# Interface mutations in a nanobody against an LprI-like domain

A phenylalanine on one of the target's helices lies against both the framework and CDR3 of the starting nanobody, within a largely helical site that mixes aromatic, aliphatic and charged side chains. The target is a bacterial lysozyme inhibitor LprI-like N-terminal domain-containing protein. Nothing here is measured experimentally: all structures and effects on binding are computed predictions.

Target sequence: MKHILLVVSICFFSLTYSQNQAELEKVAYSEYLQSDKELKSLFNSILKGHNENPEFSKRLKQSQELWLGFRNFELESRFPNSEVNRSSNNNYGICESMFLTEFTLDRIKYFNTWFNDTTTEPCN

Starting nanobody (VHH) sequence: EVQLAESGGGLVEPGGSLRLSCAASGRISSISTMGWGRQAPGKQRELVATITREGAYFYVDSVKGRFTISRDNAKNTVYLQMNSLKPEDTAVYYCNANKPEEETRRRLSWGQGTQVTVSS

Computed backbone of the complex, before any changes:
């Protein structure tokens, strides 16, 4: 009976490990989507706060469109969309999502420093 | 789904010019920016130029003053005018289109590529 319980435990551990890997990927992707939503929300809030200055808003919107494209291009450069890379690295999708999250959080910090920093910055 | 069709590549002597075109079809309403990347043999794909629907643009330093990106929104087409071509511009040139509202990691579509060769 101990050998049957050991085999069942090993099978459950293997299934749990496989589901944990898939769950880690889902969590990493969800964190990216959340950071992306936060960036969109922050950006829309900034635009609303400057709706009386259409030239500023136009230039900021254009800058953000270019930056969103840059984020996508940096992902392609850092993590080429390759079946070989995906099959040789079980963490490829997790790393893609973590990269996107980090990149997105840096942009959020940039906007917060620019528009929401209450310290005396010489360049604000 | 977005399809991208490049044209205009070829063989040219140093100092020559080429004009690349890329037409988008399919779900074109999802496209925000369009642009060009290139990949030389043995190198990673690099950004060349990008342009927004409203005409704001970016170029990498190595092509500034020589290349001009433009966009015809009515035709969903992006162009790359390449002047004063150098041997180091030799690469496969890929059109791209960004789809920022898609809820995926990969929001960048690429074309099949067109060969540009600059040699004497």
């Amino acid at each position: 009976m101990k050998h049957i319980l050991l085999v069942v435990s090993i099978c459950f551990f293997s299934l749990t490990y496989s589901q944990n890997q898939a769950e880690l990927e889902k969590v990493a992707y969800s964190e990216y989507l959340q950071s992306d939503k936060e960036l969109k929300s922050l950006f829309n809030s900034i635009l609303k706060g400057h709706n009386e200055n259409p030239e500023f808003s136009k230039r900021l919107k254009q800058s953000q469109e270019l930056w969103l494209g840059f984020r996508n291009f940096e992902l392609e450069s850092r993590f080429p969309n390759s079946e070989v890379n995906r099959s040789s690295n079980n963490n490829y999708g997790i790393c893609e999502s973590m990269f996107l999250t980090e990149f997105t959080l840096d942009r959020i910090k940039y906007f917060n420093t620019w528009f929401n920093d209450t310290t005396t910055e010489p360049c604000n | 789904e977005v399809q991208l069709a490049e044209s205009g590549g070829g063989l040219v002597e140093p100092g020559g010019s080429l004009r690349l075109s890329c037409a988008a079809s399919g779900r074109i309403s999802s496209i925000s920016t369009m642009g060009w990347g290139r990949q030389a043999p043995g190198k990673q794909r690099e950004l060349v130029a990008t342009i927004t629907r409203e005409g704001a643009y970016f170029y990498v330093d190595s092509v500034k003053g020589r290349f001009t990106i433009s966009r015809d929104n009515a035709k969903n087409t992006v162009y790359l005018q390449m002047n004063s071509l150098k041997p180091e511009d030799t690469a496969v040139y890929y059109c791209n289109a960004n789809k920022p509202e898609e809820e995926t990691r990969r929001r960048l579509s690429w074309g099949q590529g067109t060969q540009v060769t600059v040699s004497s």

Residues are numbered sequentially along each chain, without an antibody numbering scheme. Every mutation is in the binder, and each variant is made from and compared with the template, the best design so far.

## 1. T33V

T33V ranks worse than the starting design. In CDR1, T33 rests against target E65, whereas the valine variant cannot be placed reliably on the target. Valine keeps the branched shape but replaces the hydroxyl with a methyl, which may suit the neighbouring carboxylate less well.

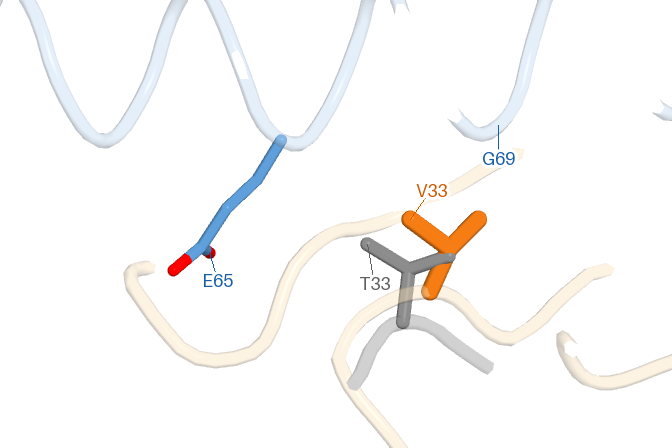
T33V beside target E65 and G69, with the old side chain gray, the new one orange and target residues blue. Throughout, dashed lines are the polar contacts of just the one model drawn; only those that persist from model to model count as bonds in the text.

## 2. T52N

T52N is predicted to be very harmful. The CDR2 threonine touches target L66, and with asparagine the binding mode becomes uncertain. A plausible reason is that a polar amide makes a poorer partner for leucine than the compact, methyl-bearing threonine.

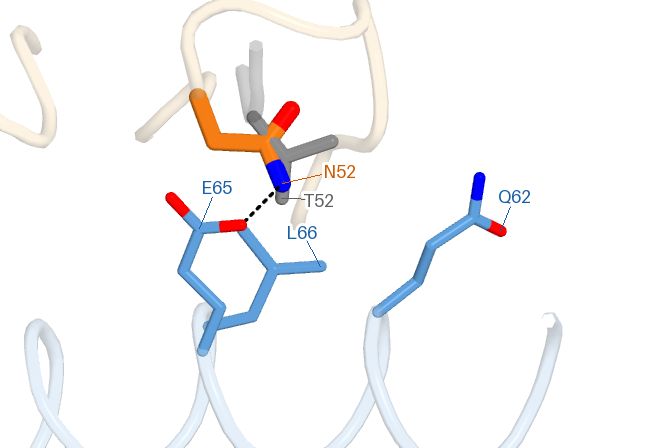
T52N with target Q62, E65 and L66.

## 3. N98D

With N98D, the design ranks worse. N98, in CDR3, hydrogen-bonds to target N72, and the variant yields no dependable model of the complex. Aspartate is similar in size, but it adds a negative charge and lacks the amide's hydrogen-bond donor; either difference could matter.

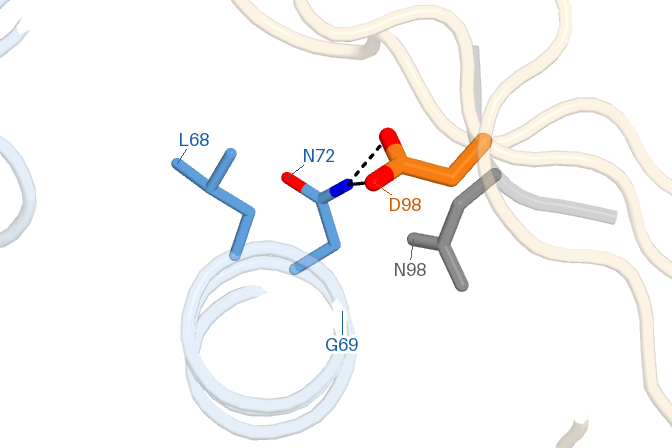
N98D near target L68, G69 and N72.

## 4. R105N

The CDR3 mutation R105N ranks below the template. R105 forms salt bridges with target E25 and E96, hydrogen-bonds to S97 and lies along Y29, G93 and L100, although it also approaches the like-charged R86. The variant's placement is unresolved. Asparagine is probably too short and polar to cover the surface occupied by the arginine.

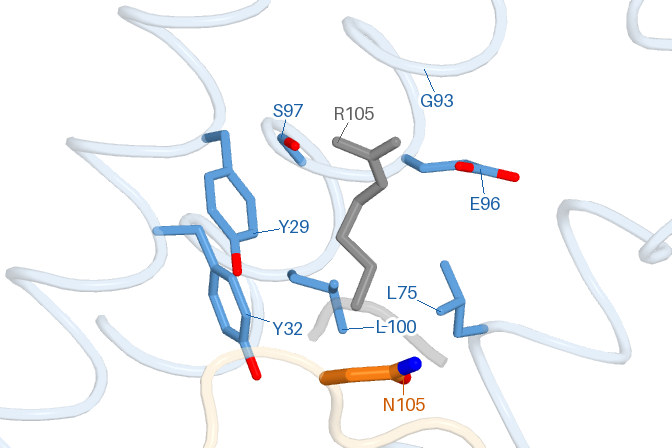
R105N laid onto the earlier design's pose, with target Y29, Y32, E96, S97 and L100.

## 5. N98T

N98T ranks much worse. Threonine removes the amide that bonds to target N72, and no trustworthy pose emerges. Because this replacement is neutral, charge alone cannot explain both results at position 98. The shape or bonding pattern of asparagine seems preferred here.

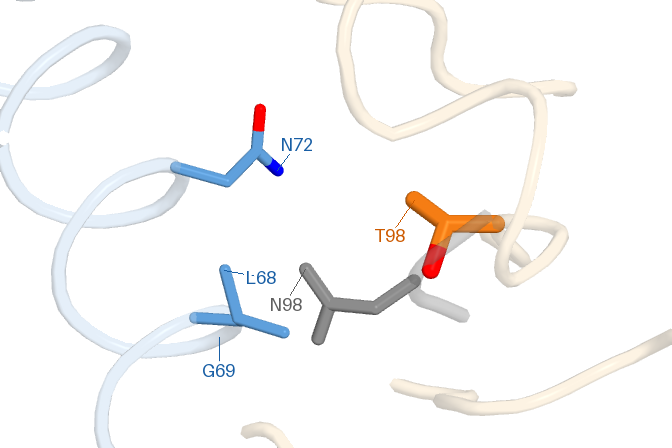
N98T alongside target L68, G69 and N72.

## 6. E54W

Introducing E54W in CDR2 is predicted to be strongly harmful. E54 leans against target Q62, while the tryptophan variant has no well-defined position on the target. A bulky, uncharged indole may be hard to accommodate in this polar region.

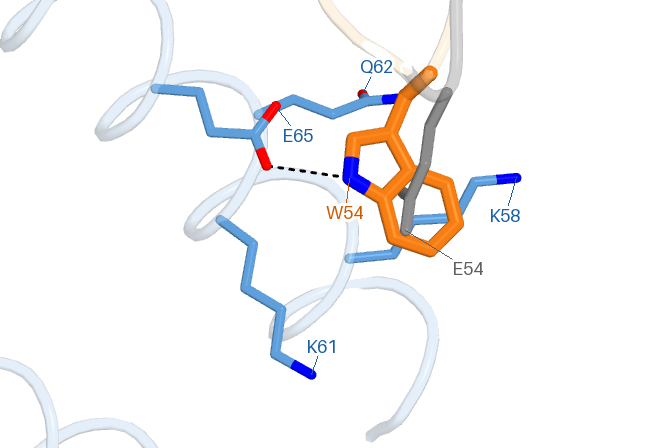
E54W with target K58, K61, Q62 and E65.

## 7. E54D

E54D ranks better. Aspartate retains the contact with target Q62 and adds a hydrogen bond to it, suggesting that the shorter side chain positions its carboxylate more suitably. Elsewhere, binder R53 gains a salt bridge with target E65, and binder R107 gains a backbone hydrogen bond with target N72. E54D is carried forward in the new template.

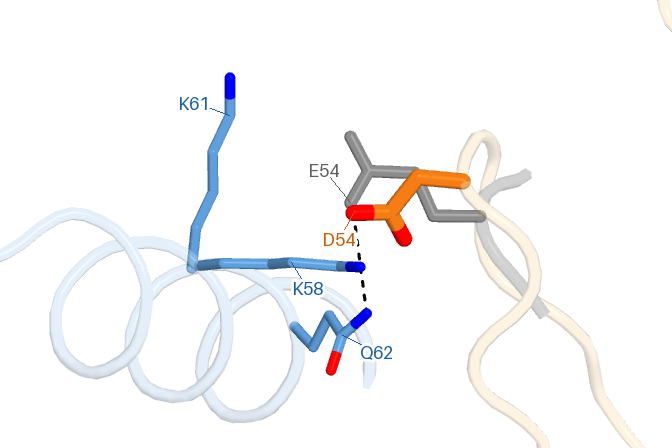
E54D near target K58, K61 and Q62.

## 8. R105I

R105I is predicted to be helpful. Isoleucine gives up the arginine's salt bridges with target E25 and E96, its hydrogen bond to S97 and its contact with G93, yet still sits against Y29, Y32, E96, S97 and L100. Nonpolar coverage of the tyrosines and leucine therefore appears more important than charge, which also fits the asparagine result.

Binder W110 additionally comes into contact with target E76, while binder N98 loses its hydrogen bond to target N72. The template now carries E54D/R105I.

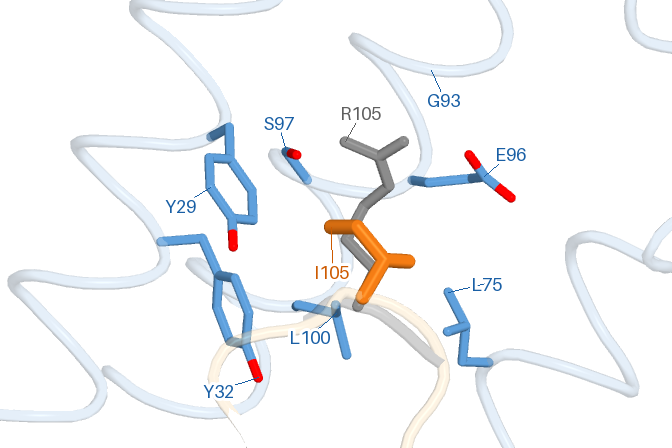
R105I among target Y29, Y32, E96, S97 and L100.

## 9. I105A

Trimming the same position with I105A makes the design rank far worse. I105 spans target Y29, Y32, E96, S97 and L100, and with alanine the complex can no longer be modelled with confidence. Being nonpolar is apparently insufficient: the side chain also needs enough bulk to fill this patch.

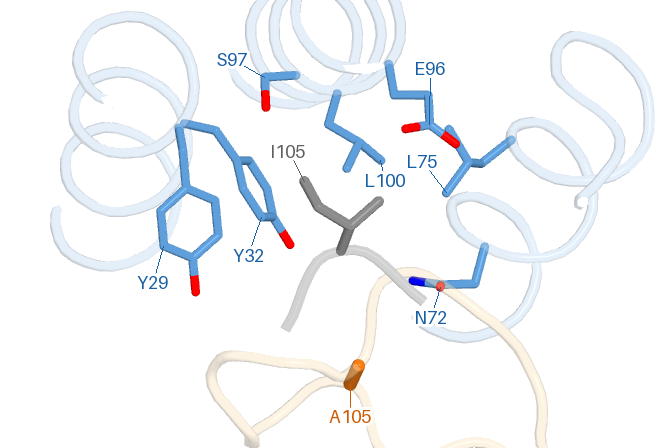
I105A superimposed on the earlier design's pose, with target Y29, Y32, E96, S97 and L100.

## 10. R107K

R107K, in CDR3, is predicted to be harmful. Arginine hydrogen-bonds to target Y32, forms a salt bridge with D36 and makes a backbone hydrogen bond with N72, despite the nearby positive charge of R71. Lysine only rests against N72. Binder E103 also loses its backbone hydrogen bond with target Y29, and binder I105 parts from target Y32. Since the charge is unchanged, the reach and multiple donors of the guanidinium group are the likely advantage.

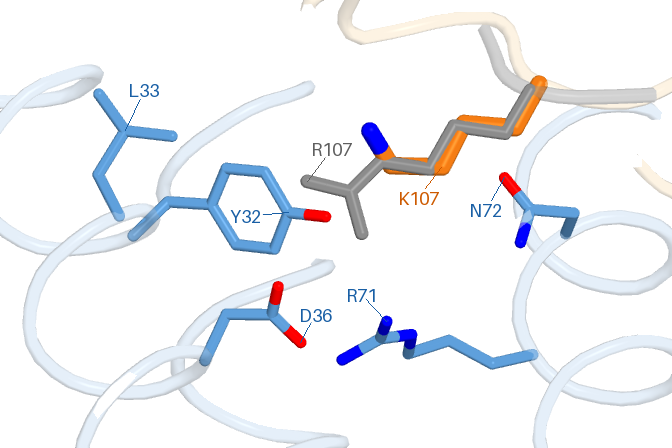
R107K with target Y32, L33, D36, R71 and N72.

## 11. T52E

The T52E variant ranks far below the template. T52 now touches both target E65 and L66, and substituting glutamate leaves the docking uncertain. Repulsion from E65 may contribute, but neutral asparagine also fares poorly, so a preference for the small, partly nonpolar threonine fits both results better.

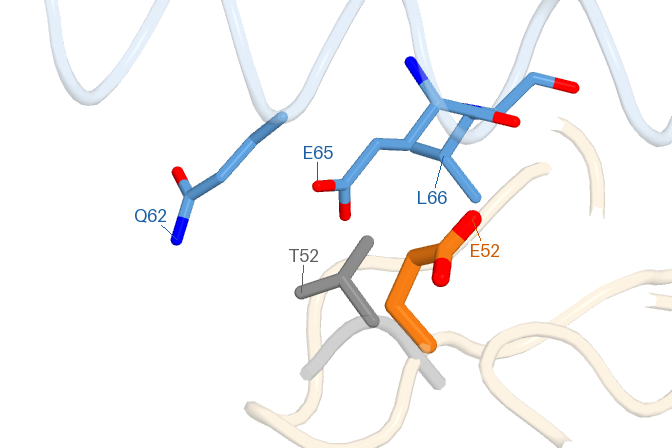
T52E next to target Q62, E65 and L66.

## 12. L108P

A large harmful effect is predicted for L108P. The CDR3 leucine lies across target N72, F73 and E76; proline keeps N72 and F73 but loses E76, and the binder shifts. Binder N96 meets target F73, binder N98 regains its bond to target N72, and binder R106 reaches target Y32.

These gains accompany losses: binder E101 no longer forms a salt bridge with target K40, and binder T33 and I105 separate from target L66 and Y29, respectively. Proline's constrained backbone may reshape the loop and so disturb distant contacts.

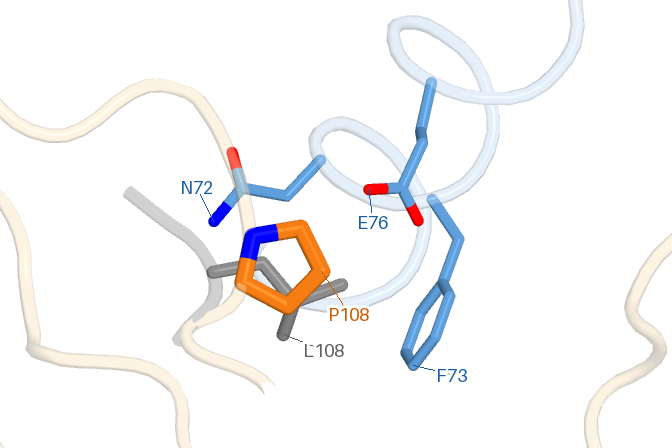
L108P beside target N72, F73 and E76.

## 13. R106I

R106I ranks much worse. This CDR3 arginine runs along target L75 and N81, hydrogen-bonds to the F79 backbone and forms a salt bridge with E96, although target R86 is close. No reliable complex is obtained with isoleucine. Unlike its neighbour at 105, this position seems to depend on arginine's length and polar tip.

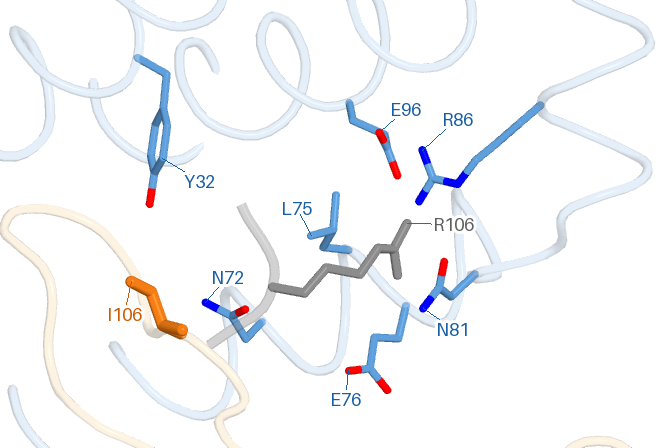
R106I overlaid on the earlier design's pose, with target L75, N81, R86 and E96.

## 14. D54H

D54H is predicted to be highly harmful. D54 touches and hydrogen-bonds to target Q62, while lying near the like-charged E65. Histidine would remove that repulsion, yet the variant's orientation is poorly determined. Its ring probably cannot reproduce the fit of the small carboxylate.

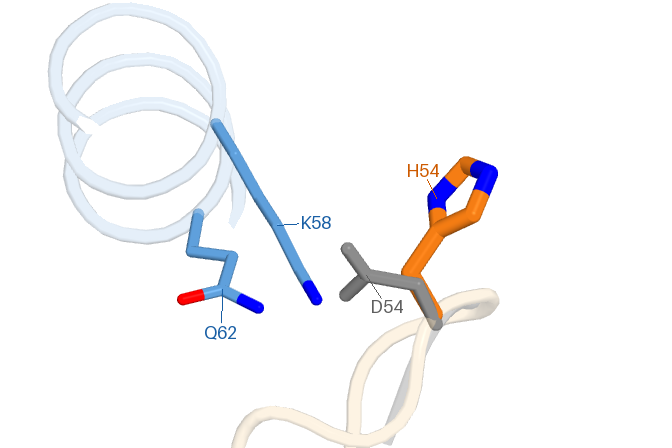
D54H with target K58 and Q62.

## 15. T50Y

With T50Y in CDR2, the design ranks far worse. Threonine only grazes target L66, whereas tyrosine contacts L66 and F73 and hydrogen-bonds to the L66 backbone. However, binder S32, T33 and L108 lose contact with target E65, L66 and E76, respectively. The local gains do not explain the result; the large ring may hold neighbouring parts of the binder away from the target.

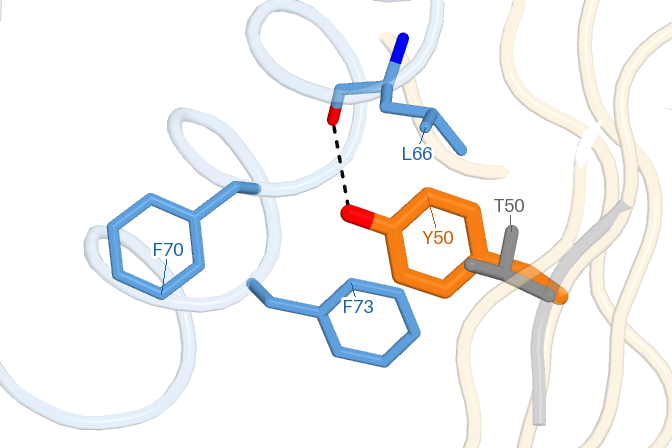
T50Y near target L66, F70 and F73.

## 16. D54L

D54L also ranks far worse than the template. Leucine resembles aspartate in shape but cannot make its side-chain hydrogen bond to target Q62, and the variant lacks a credible pose. Together with the tryptophan, histidine and glutamate comparisons, this suggests that position 54 prefers a short acidic residue.

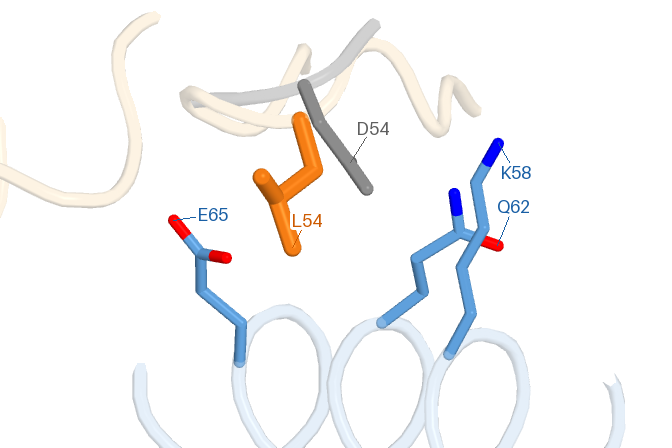
D54L alongside target K58, Q62 and E65.

## The resulting design and the target's preferences

The best design overall is E54D/R105I. It ranks far better than the starting nanobody, and its interface is predicted with confidence.

Final sequence: EVQLAESGGGLVEPGGSLRLSCAASGRISSISTMGWGRQAPGKQRELVATITRDGAYFYVDSVKGRFTISRDNAKNTVYLQMNSLKPEDTAVYYCNANKPEEETIRRLSWGQGTQVTVSS

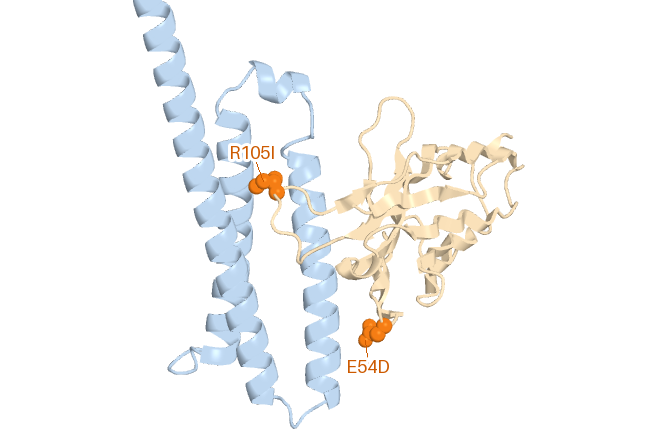
The whole final complex, with the target pale blue, the binder pale orange and side chains that differ from the start as orange spheres.

The predictions favor a CDR3 that alternates nonpolar coverage with specific polar bonds. Binder position 105 suits a substantial hydrophobic residue, isoleucine, against target Y29, Y32 and L100. Arginine is favored at 106, for target E96 and the F79 backbone, and at 107, for target Y32 and D36. Binder L108 covers target F73 together with framework L47 and W110. Those framework residues remain untested, as do binder E101 and E103, which bond to target K40 and Y29.

Around target Q62, E65 and L66, the predictions favor compact binder side chains: aspartate at 54 and threonine at 33, 50 and 52. Asparagine is preferred at 98, although its replacements were examined only before R105I, and it now rests on target G69 without the bond to N72.

The changes to avoid, by these predictions, are rings or leucine at 54, tyrosine at 50, asparagine or glutamate at 52, small residues at 105, isoleucine at 106 and proline at 108. Even the conservative T33V, N98D and R107K are predicted to be harmful, so similar size or charge does not guarantee an equivalent fit on this surface.